Biochemist: Which surface of the Acetobacteraceae CI repressor does this antibody Fv cover? Here are the starting sequences.

Target: MEPSELRKRVGGCKKLAEGIGLRSHSAVLKWKRIPDKHIVAIESAFGIPREELRPDLYERKSEAA

Fv: VH: EVQLVESGGGLVQPGGSLRLSCAASGFTFSEGYMHWVRQAPGKGLEWVARIATGTGSTRYADSVKGRFTISADTSKNTAYLQMNSLRAEDTAVYYCSRILYQGLGLAIVWGQGTLVTVSS VL: DIQMTQSPSSLSASVGDRVTITCRASQDIDDYLAWYQQKPGKAPKLLIYSATTLQSGVPSRFSGSRSGTDFTLTISSLQPEDFATYYCQQYYDSPWTFGQGTKVEIK

This is the structural model for those sequences.
Amino acid sequence: MEPSELRKRVGGCKKLAEGIGLRSHSAVLKWKRIPDKHIVAIESAFGIPREELRPDLYERKSEAA
Amino acid sequence: EVQLVESGGGLVQPGGSLRLSCAASGFTFSEGYMHWVRQAPGKGLEWVARIATGTGSTRYADSVKGRFTISADTSKNTAYLQMNSLRAEDTAVYYCSRILYQGLGLAIVWGQGTLVTVSS
Amino acid sequence: DIQMTQSPSSLSASVGDRVTITCRASQDIDDYLAWYQQKPGKAPKLLIYSATTLQSGVPSRFSGSRSGTDFTLTISSLQPEDFATYYCQQYYDSPWTFGQGTKVEIK
């Protein structure tokens, strides 16, 4: 998932930054890739699976729907 | 004020069914995960299921797959746990829980729990 | 699944004692670890989140530390109200997993 798509899905860079406890809302706009250190917090805060956020780091597991 | 309130617990026979509710207030219900965690009498904590309340995506513990269904109703700010084919080992206090980020901090919020007793 | 191995399962201590409880994760969980206190008939009470951050309203005698996948809860001077069962929890991934618990009893 591109950072711009993530910002749109959660309602903007301010909401994204606040939802994961970041002081700098503008730092979110500089992301070229969703940082791996924030993946777990983004998933927990917004309910977006980590494999959607960074499919290069997380593979889909066999699990019940 | 953030609150989670479980209800629907009670006494049920083996093979029976029960639906638990988790009423939520004080936060945006349609974002994040809601979890169910249970604790058998005198035992530790066991995760049961979670739902992404905005999308309906679910995950279950192996011990309950095929018997329990987690769901959410965003219009009522309420998560549910439908428990079917109940067995004695399902006897526990059931908690709902979620993670919230507040300012620069974090809260892991728990309800008070609701007791389910499965007995003949 | 991530296994959390908590030790000891129980301990006896006197008021004023320093108490140390440990948890080890079966894989890297970063700082996504919480410590809870639980008294009979009550829901778990959050003490520490993010491995080391003290929850608001929790006395400063409680502290958490991390070394790799090893996590420690310390009570620097045990008080009468601290006799309870303590659990660690990883919230890195689902399923959430918990340590088996440590019952802290009066010596």

Structural biologist: It covers helices and adjoining loops, with both charged and nonpolar patches. Every structure and outcome here comes from computation, with no assay behind it. Numbering is sequential along each chain. HC and LC mark the binder's heavy and light chains, and unmarked residues are the target's.

Initially, HC Y33 hydrogen-bonds to E43, HC Y101 lies against G19, I20 and A41, and LC Y32 and LC Y92 meet V40. Salt bridges join HC E31 to K15, HC R59 to E63, and LC D93 to R50.

Biochemist: Take that as the reference. Would swapping it for the mutant with HC T to L at position 58 improve predicted binding?

Structural biologist: Yes, an improvement. This CDR-H2 threonine has no steady contact. Leucine lies along E63, A64 and A65 in the target's tail and makes a backbone hydrogen bond with E63, although HC R59 stops leaning on that residue. A longer nonpolar side chain plausibly gives the tail somewhere to settle. This mutant becomes the reference.

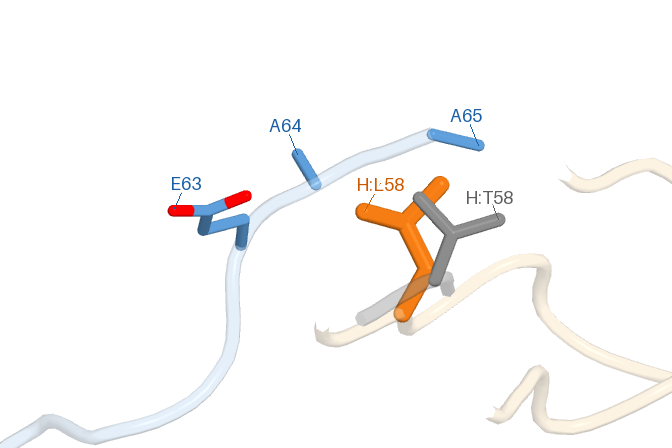
HC T to L at position 58 beside target E63, A64 and A65, with the old side chain gray, the new one orange and the target's residues blue. These views use one predicted model apiece and draw its polar contacts as dashes; a bond that most other predictions lack is treated as absent in the text.

Biochemist: Is the predicted effect of HC Y to I at position 101, together with LC Y to R at position 92, positive, negative or null?

Structural biologist: Positive. In CDR-H3, tyrosine spans G19, I20, A41 and A45, whereas isoleucine touches only I20. In CDR-L3, arginine keeps the tyrosine's V40 contact and backbone hydrogen bond to R50, and adds a hydrogen bond to target Y58, despite approaching the like charge of R50. Elsewhere, HC L106 reaches V40 and A41, and HC R50 pairs with E43 as HC Y33 lets go. Neither substitution can be credited alone, and both carry forward.

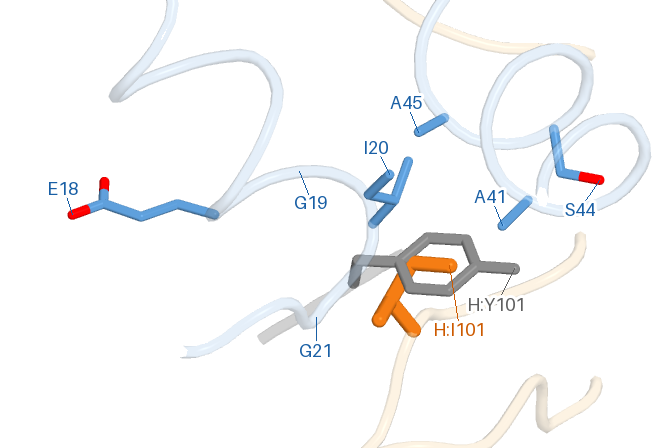
HC Y to I at position 101, with target G19, I20, A41 and A45.

Biochemist: Is modelled binding enhanced by HC S to R at position 30 with LC D to A at position 93?

Structural biologist: No, it is greatly diminished. The CDR-H1 serine has no regular partner, while the CDR-L3 aspartate forms a salt bridge with R50, which alanine cannot do. The mutant has no reliable placement on the target, so I cannot divide the blame.

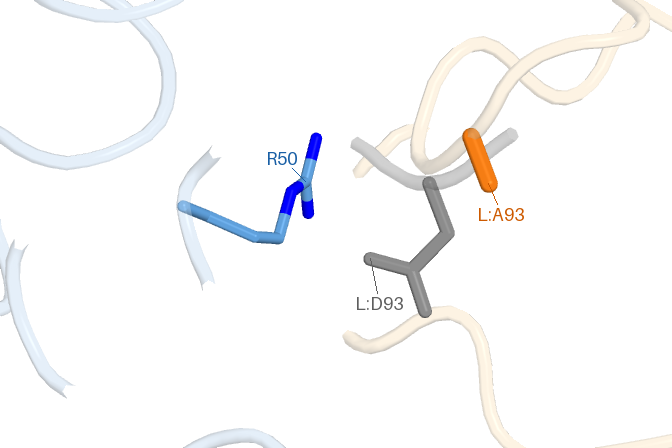
LC D to A at position 93, with target R50.

Biochemist: Does LC Y to E at position 32 undermine what the reference does well?

Structural biologist: Yes, it severely undermines predicted binding. The CDR-L1 tyrosine rests on V40, and with glutamate the complex becomes uncertain. A charged carboxylate is probably a poor replacement for an aromatic ring against valine.

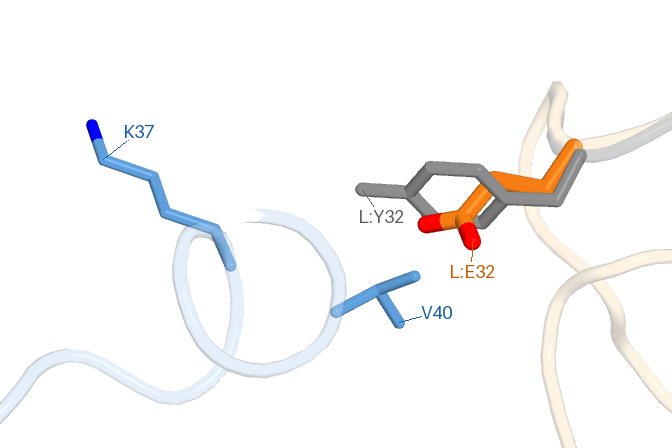
LC Y to E at position 32, overlaid on the reference pose, with target K37 and V40.

Biochemist: Would you expect HC G to R at position 32, plus HC L to V at position 58, to help engagement?

Structural biologist: No, it should hinder engagement badly. The CDR-H1 glycine makes a backbone hydrogen bond with A45, and the leucine holds the tail at E63 and A65. No trustworthy arrangement emerges for the mutant. Arginine might crowd a close approach and valine might reach less far, but this pair cannot separate those ideas.

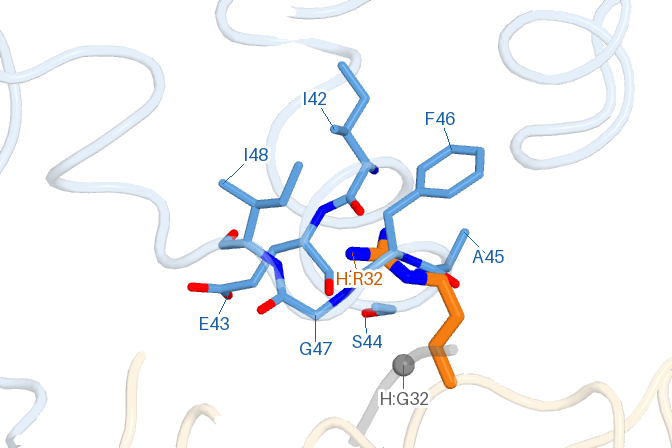
HC G to R at position 32, overlaid on the reference pose, with target residues I42 through I48.

Biochemist: Would trading the reference for HC G to L at position 32 give us a better binder?

Structural biologist: No, a large predicted setback. The glycine's backbone bond to A45 gives way to an unresolved binding mode. Leucine is uncharged, so I suspect its bulk, or the loss of glycine's backbone freedom.

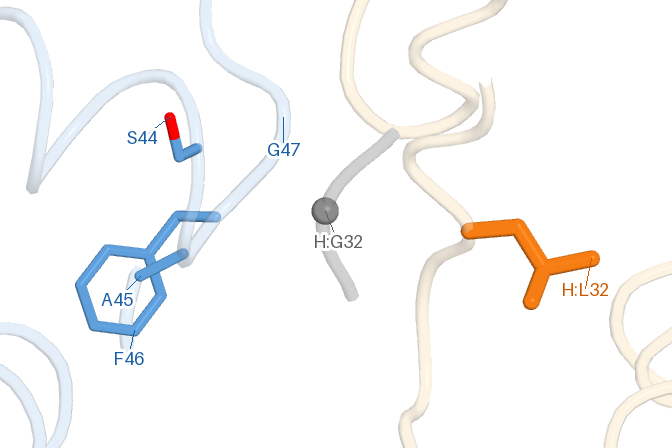
HC G to L at position 32, overlaid on the reference pose, with target S44, A45, F46 and G47.

Biochemist: Which way does HC I to E at position 99 move the computed affinity?

Structural biologist: The effect is strongly negative. This CDR-H3 isoleucine sits against S44, and the glutamate mutant cannot be placed with confidence. Burying a charge there, near the acidic E43, is probably costly.

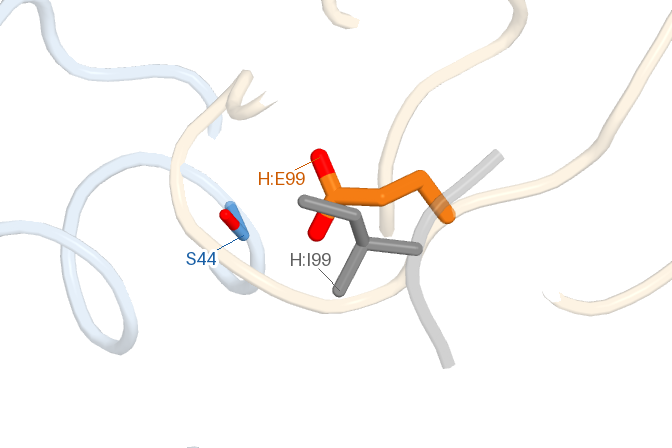
HC I to E at position 99, overlaid on the reference pose, with target S44.

Biochemist: Is binding enhanced by HC G to R at position 32 on its own?

Structural biologist: No, it is sharply diminished in the prediction. Again, no dependable complex replaces the one where glycine bonds to A45. Arginine is therefore enough to do the damage without the valine substitution. Since leucine fares similarly, the likely requirement is room for the two backbones to meet.

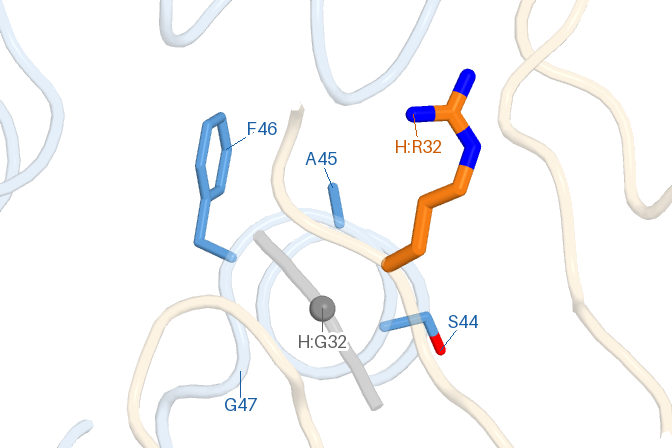
HC G to R at position 32 alone, overlaid on the reference pose, with target S44, A45, F46 and G47.

Biochemist: Does HC S to D at position 57 undercut the reference?

Structural biologist: Yes, predicted binding suffers greatly. The CDR-H2 serine only grazes P49, S62 and E63, yet aspartate leaves the docking in doubt. Repulsion from E63 could contribute, as could the extra size.

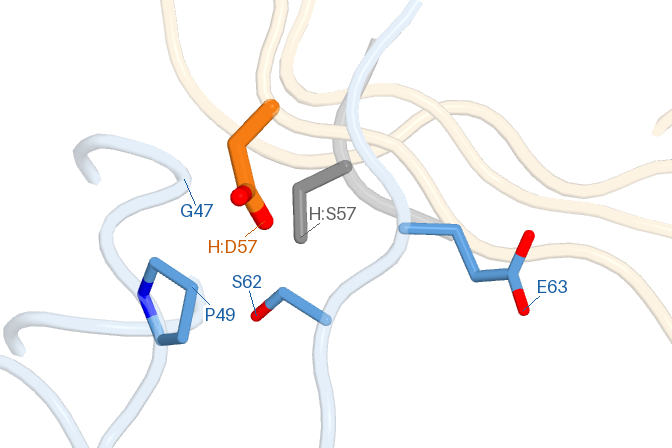
HC S to D at position 57, with target G47, P49, S62 and E63.

Biochemist: Would you expect HC E to L at position 31 to help the binder engage?

Structural biologist: Yes, it should help. This CDR-H1 position trades a salt bridge with K15 for nonpolar contact with V10. The backbone bond from HC G32 moves from A45 to F46, HC Y33 regains its hydrogen bond to E43, and HC L58 regains A64. Exposed salt bridges compete with water, so covering valine may be worth more, and the neighbouring adjustments may contribute. This is the new reference.

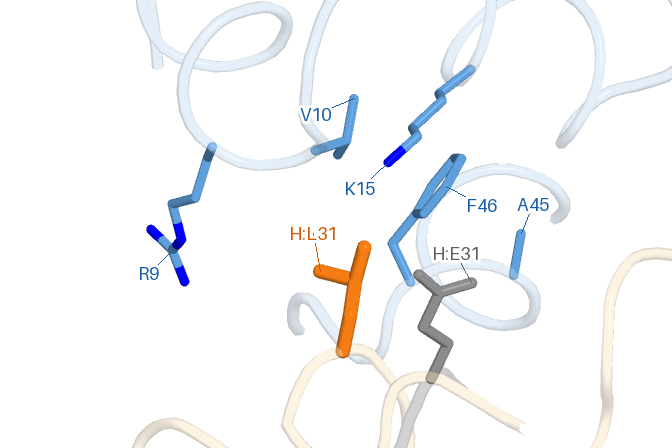
HC E to L at position 31, with target R9, V10, K15, A45 and F46.

Biochemist: Would switching to HC Y to M at position 33, with LC D to A at position 93, improve predicted binding?

Structural biologist: No, it's a lateral change. In CDR-H1, methionine still touches E43 and gains a backbone bond with S44, but lacks the tyrosine's hydrogen bond to E43 and contact with G47. Alanine merely brushes R50. The binder shifts, bringing HC F29 onto F46 and HC A52 onto G47 and P49, while HC L31 leaves V10. Gains and losses may cancel, and the R50 salt bridge appears dispensable in this combination. The reference stays.

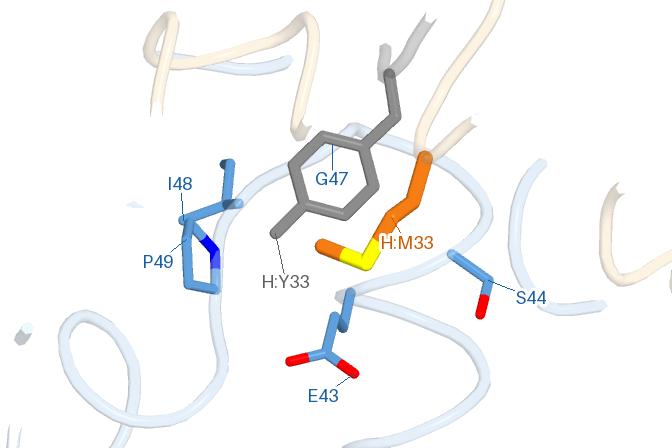
HC Y to M at position 33, with target E43, S44, G47 and P49.

Biochemist: Is the modelled effect of HC S to N at position 57 positive, negative or null?

Structural biologist: Negative. Asparagine turns the serine's glancing touch into contact with P49 and a hydrogen bond to S62. However, HC Y33 loses its bond to E43, and HC R59 leaves S62. Taken with aspartate, this suggests that a larger side chain here disturbs its neighbours, even without a charge.

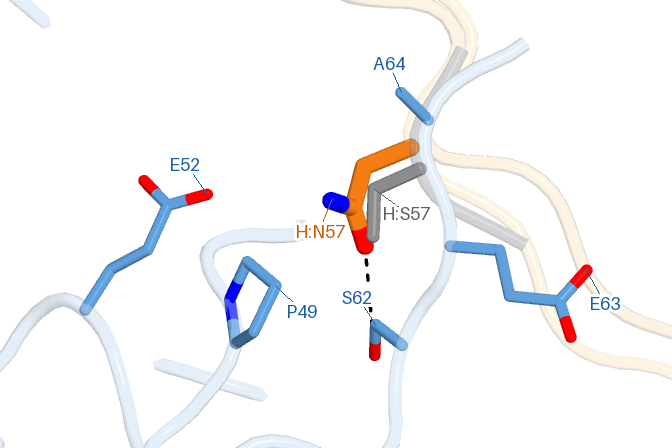
HC S to N at position 57, with target P49, S62 and E63.

Biochemist: On the current reference, is binding enhanced by HC S to R at position 30 with LC D to A at position 93?

Structural biologist: No, predicted binding is much diminished here too. Where serine has no partner, arginine skims R9, and alanine gives up the R50 salt bridge. HC Y33 loses its bond to E43, and HC R59 leaves K61 and S62. Because the alanine is tolerated alongside methionine, I suspect the arginine, which approaches a like charge, but no mutant isolates it.

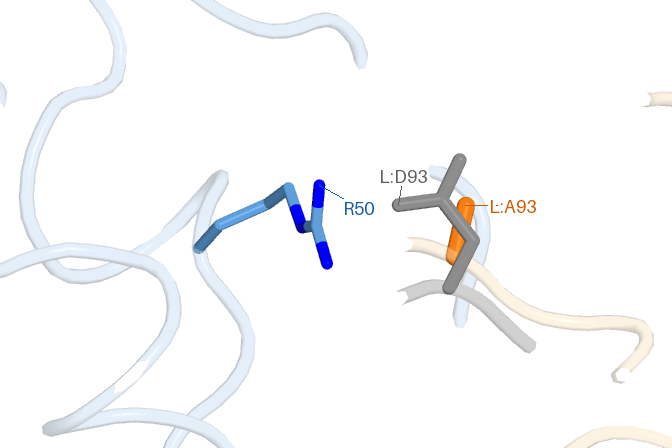
LC D to A at position 93 in the current reference, with target R50.

Biochemist: Does HC F to H at position 29 undermine the reference's predicted hold?

Structural biologist: Yes, it undermines it. This CDR-H1 phenylalanine has no lasting target contact, whereas histidine touches A45 and hydrogen-bonds to its backbone. The binder repositions, and HC Y33 gains S44 and P49, but HC L31 leaves V10, HC G32 loses its F46 bond, and HC I101 leaves G19. Phenylalanine here commonly supports the loop from within, which could explain the shift.

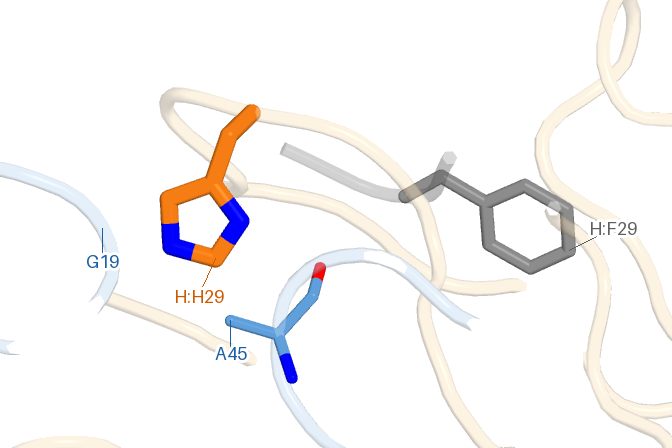
HC F to H at position 29, with the reference laid onto the mutant's pose, beside target G19 and A45.

Biochemist: Should HC L to W at position 58 help engagement?

Structural biologist: No, it is expected to hinder it. Tryptophan touches only E63, giving up leucine's backbone bond and its contacts with A64 and A65. The broad, rigid ring probably fits the tail less well.

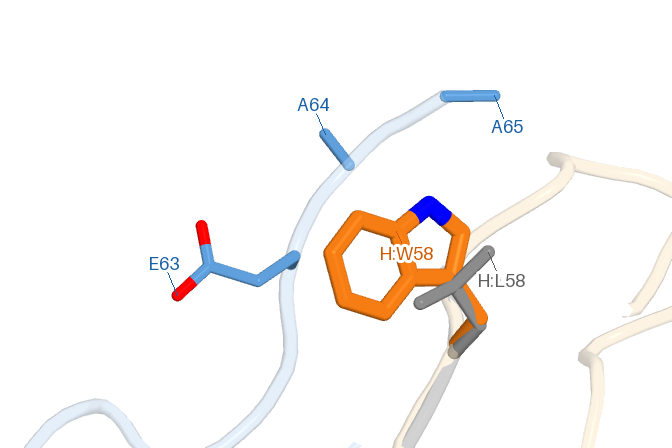
HC L to W at position 58, with target E63, A64 and A65.

Biochemist: Which design comes out best overall?

Structural biologist: The one carrying HC L31, HC L58, HC I101 and LC R92. Its predicted binding is far better than the starting design's, with a confidently modelled interface.

Final Fv: VH: EVQLVESGGGLVQPGGSLRLSCAASGFTFSLGYMHWVRQAPGKGLEWVARIATGTGSLRYADSVKGRFTISADTSKNTAYLQMNSLRAEDTAVYYCSRILIQGLGLAIVWGQGTLVTVSS VL: DIQMTQSPSSLSASVGDRVTITCRASQDIDDYLAWYQQKPGKAPKLLIYSATTLQSGVPSRFSGSRSGTDFTLTISSLQPEDFATYYCQQYRDSPWTFGQGTKVEIK

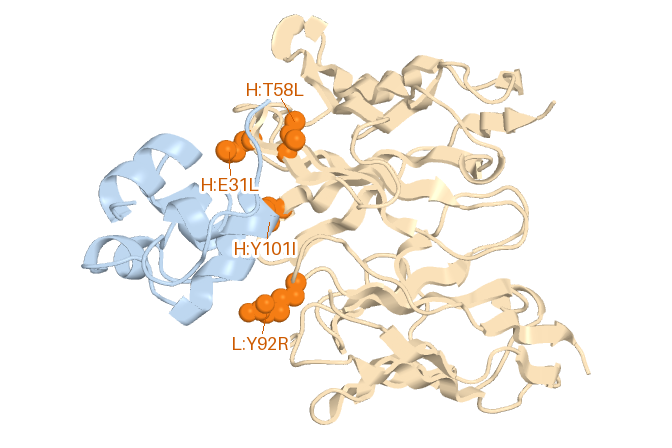
The final complex, with the target pale blue, the binder pale orange and side chains that differ from the start as orange spheres.

Biochemist: So what does this target want from a binder?

Structural biologist: The predictions favor leucine at HC 31 against V10, and at HC 58 along E63 to A65, where the backbones also pair. They favor glycine at HC 32 for a close approach to F46, a small serine at HC 57, and nonpolar or aromatic side chains at HC 29, at HC 99, and at LC 32 against V40.

HC I101, now on G19 and A45, and LC R92, on V40 and R50, are supported only as a pair. HC Y33 on E43 and LC D93 on R50 contribute contacts but can be replaced together at little predicted cost.

Avoid bulk at HC 32 and HC 57, tryptophan at HC 58, acids at HC 57, HC 99 and LC 32, and probably arginine at HC 30. Above all, the predictions favor preserving the surrounding fit, since a new hydrogen bond can come at the expense of established contacts.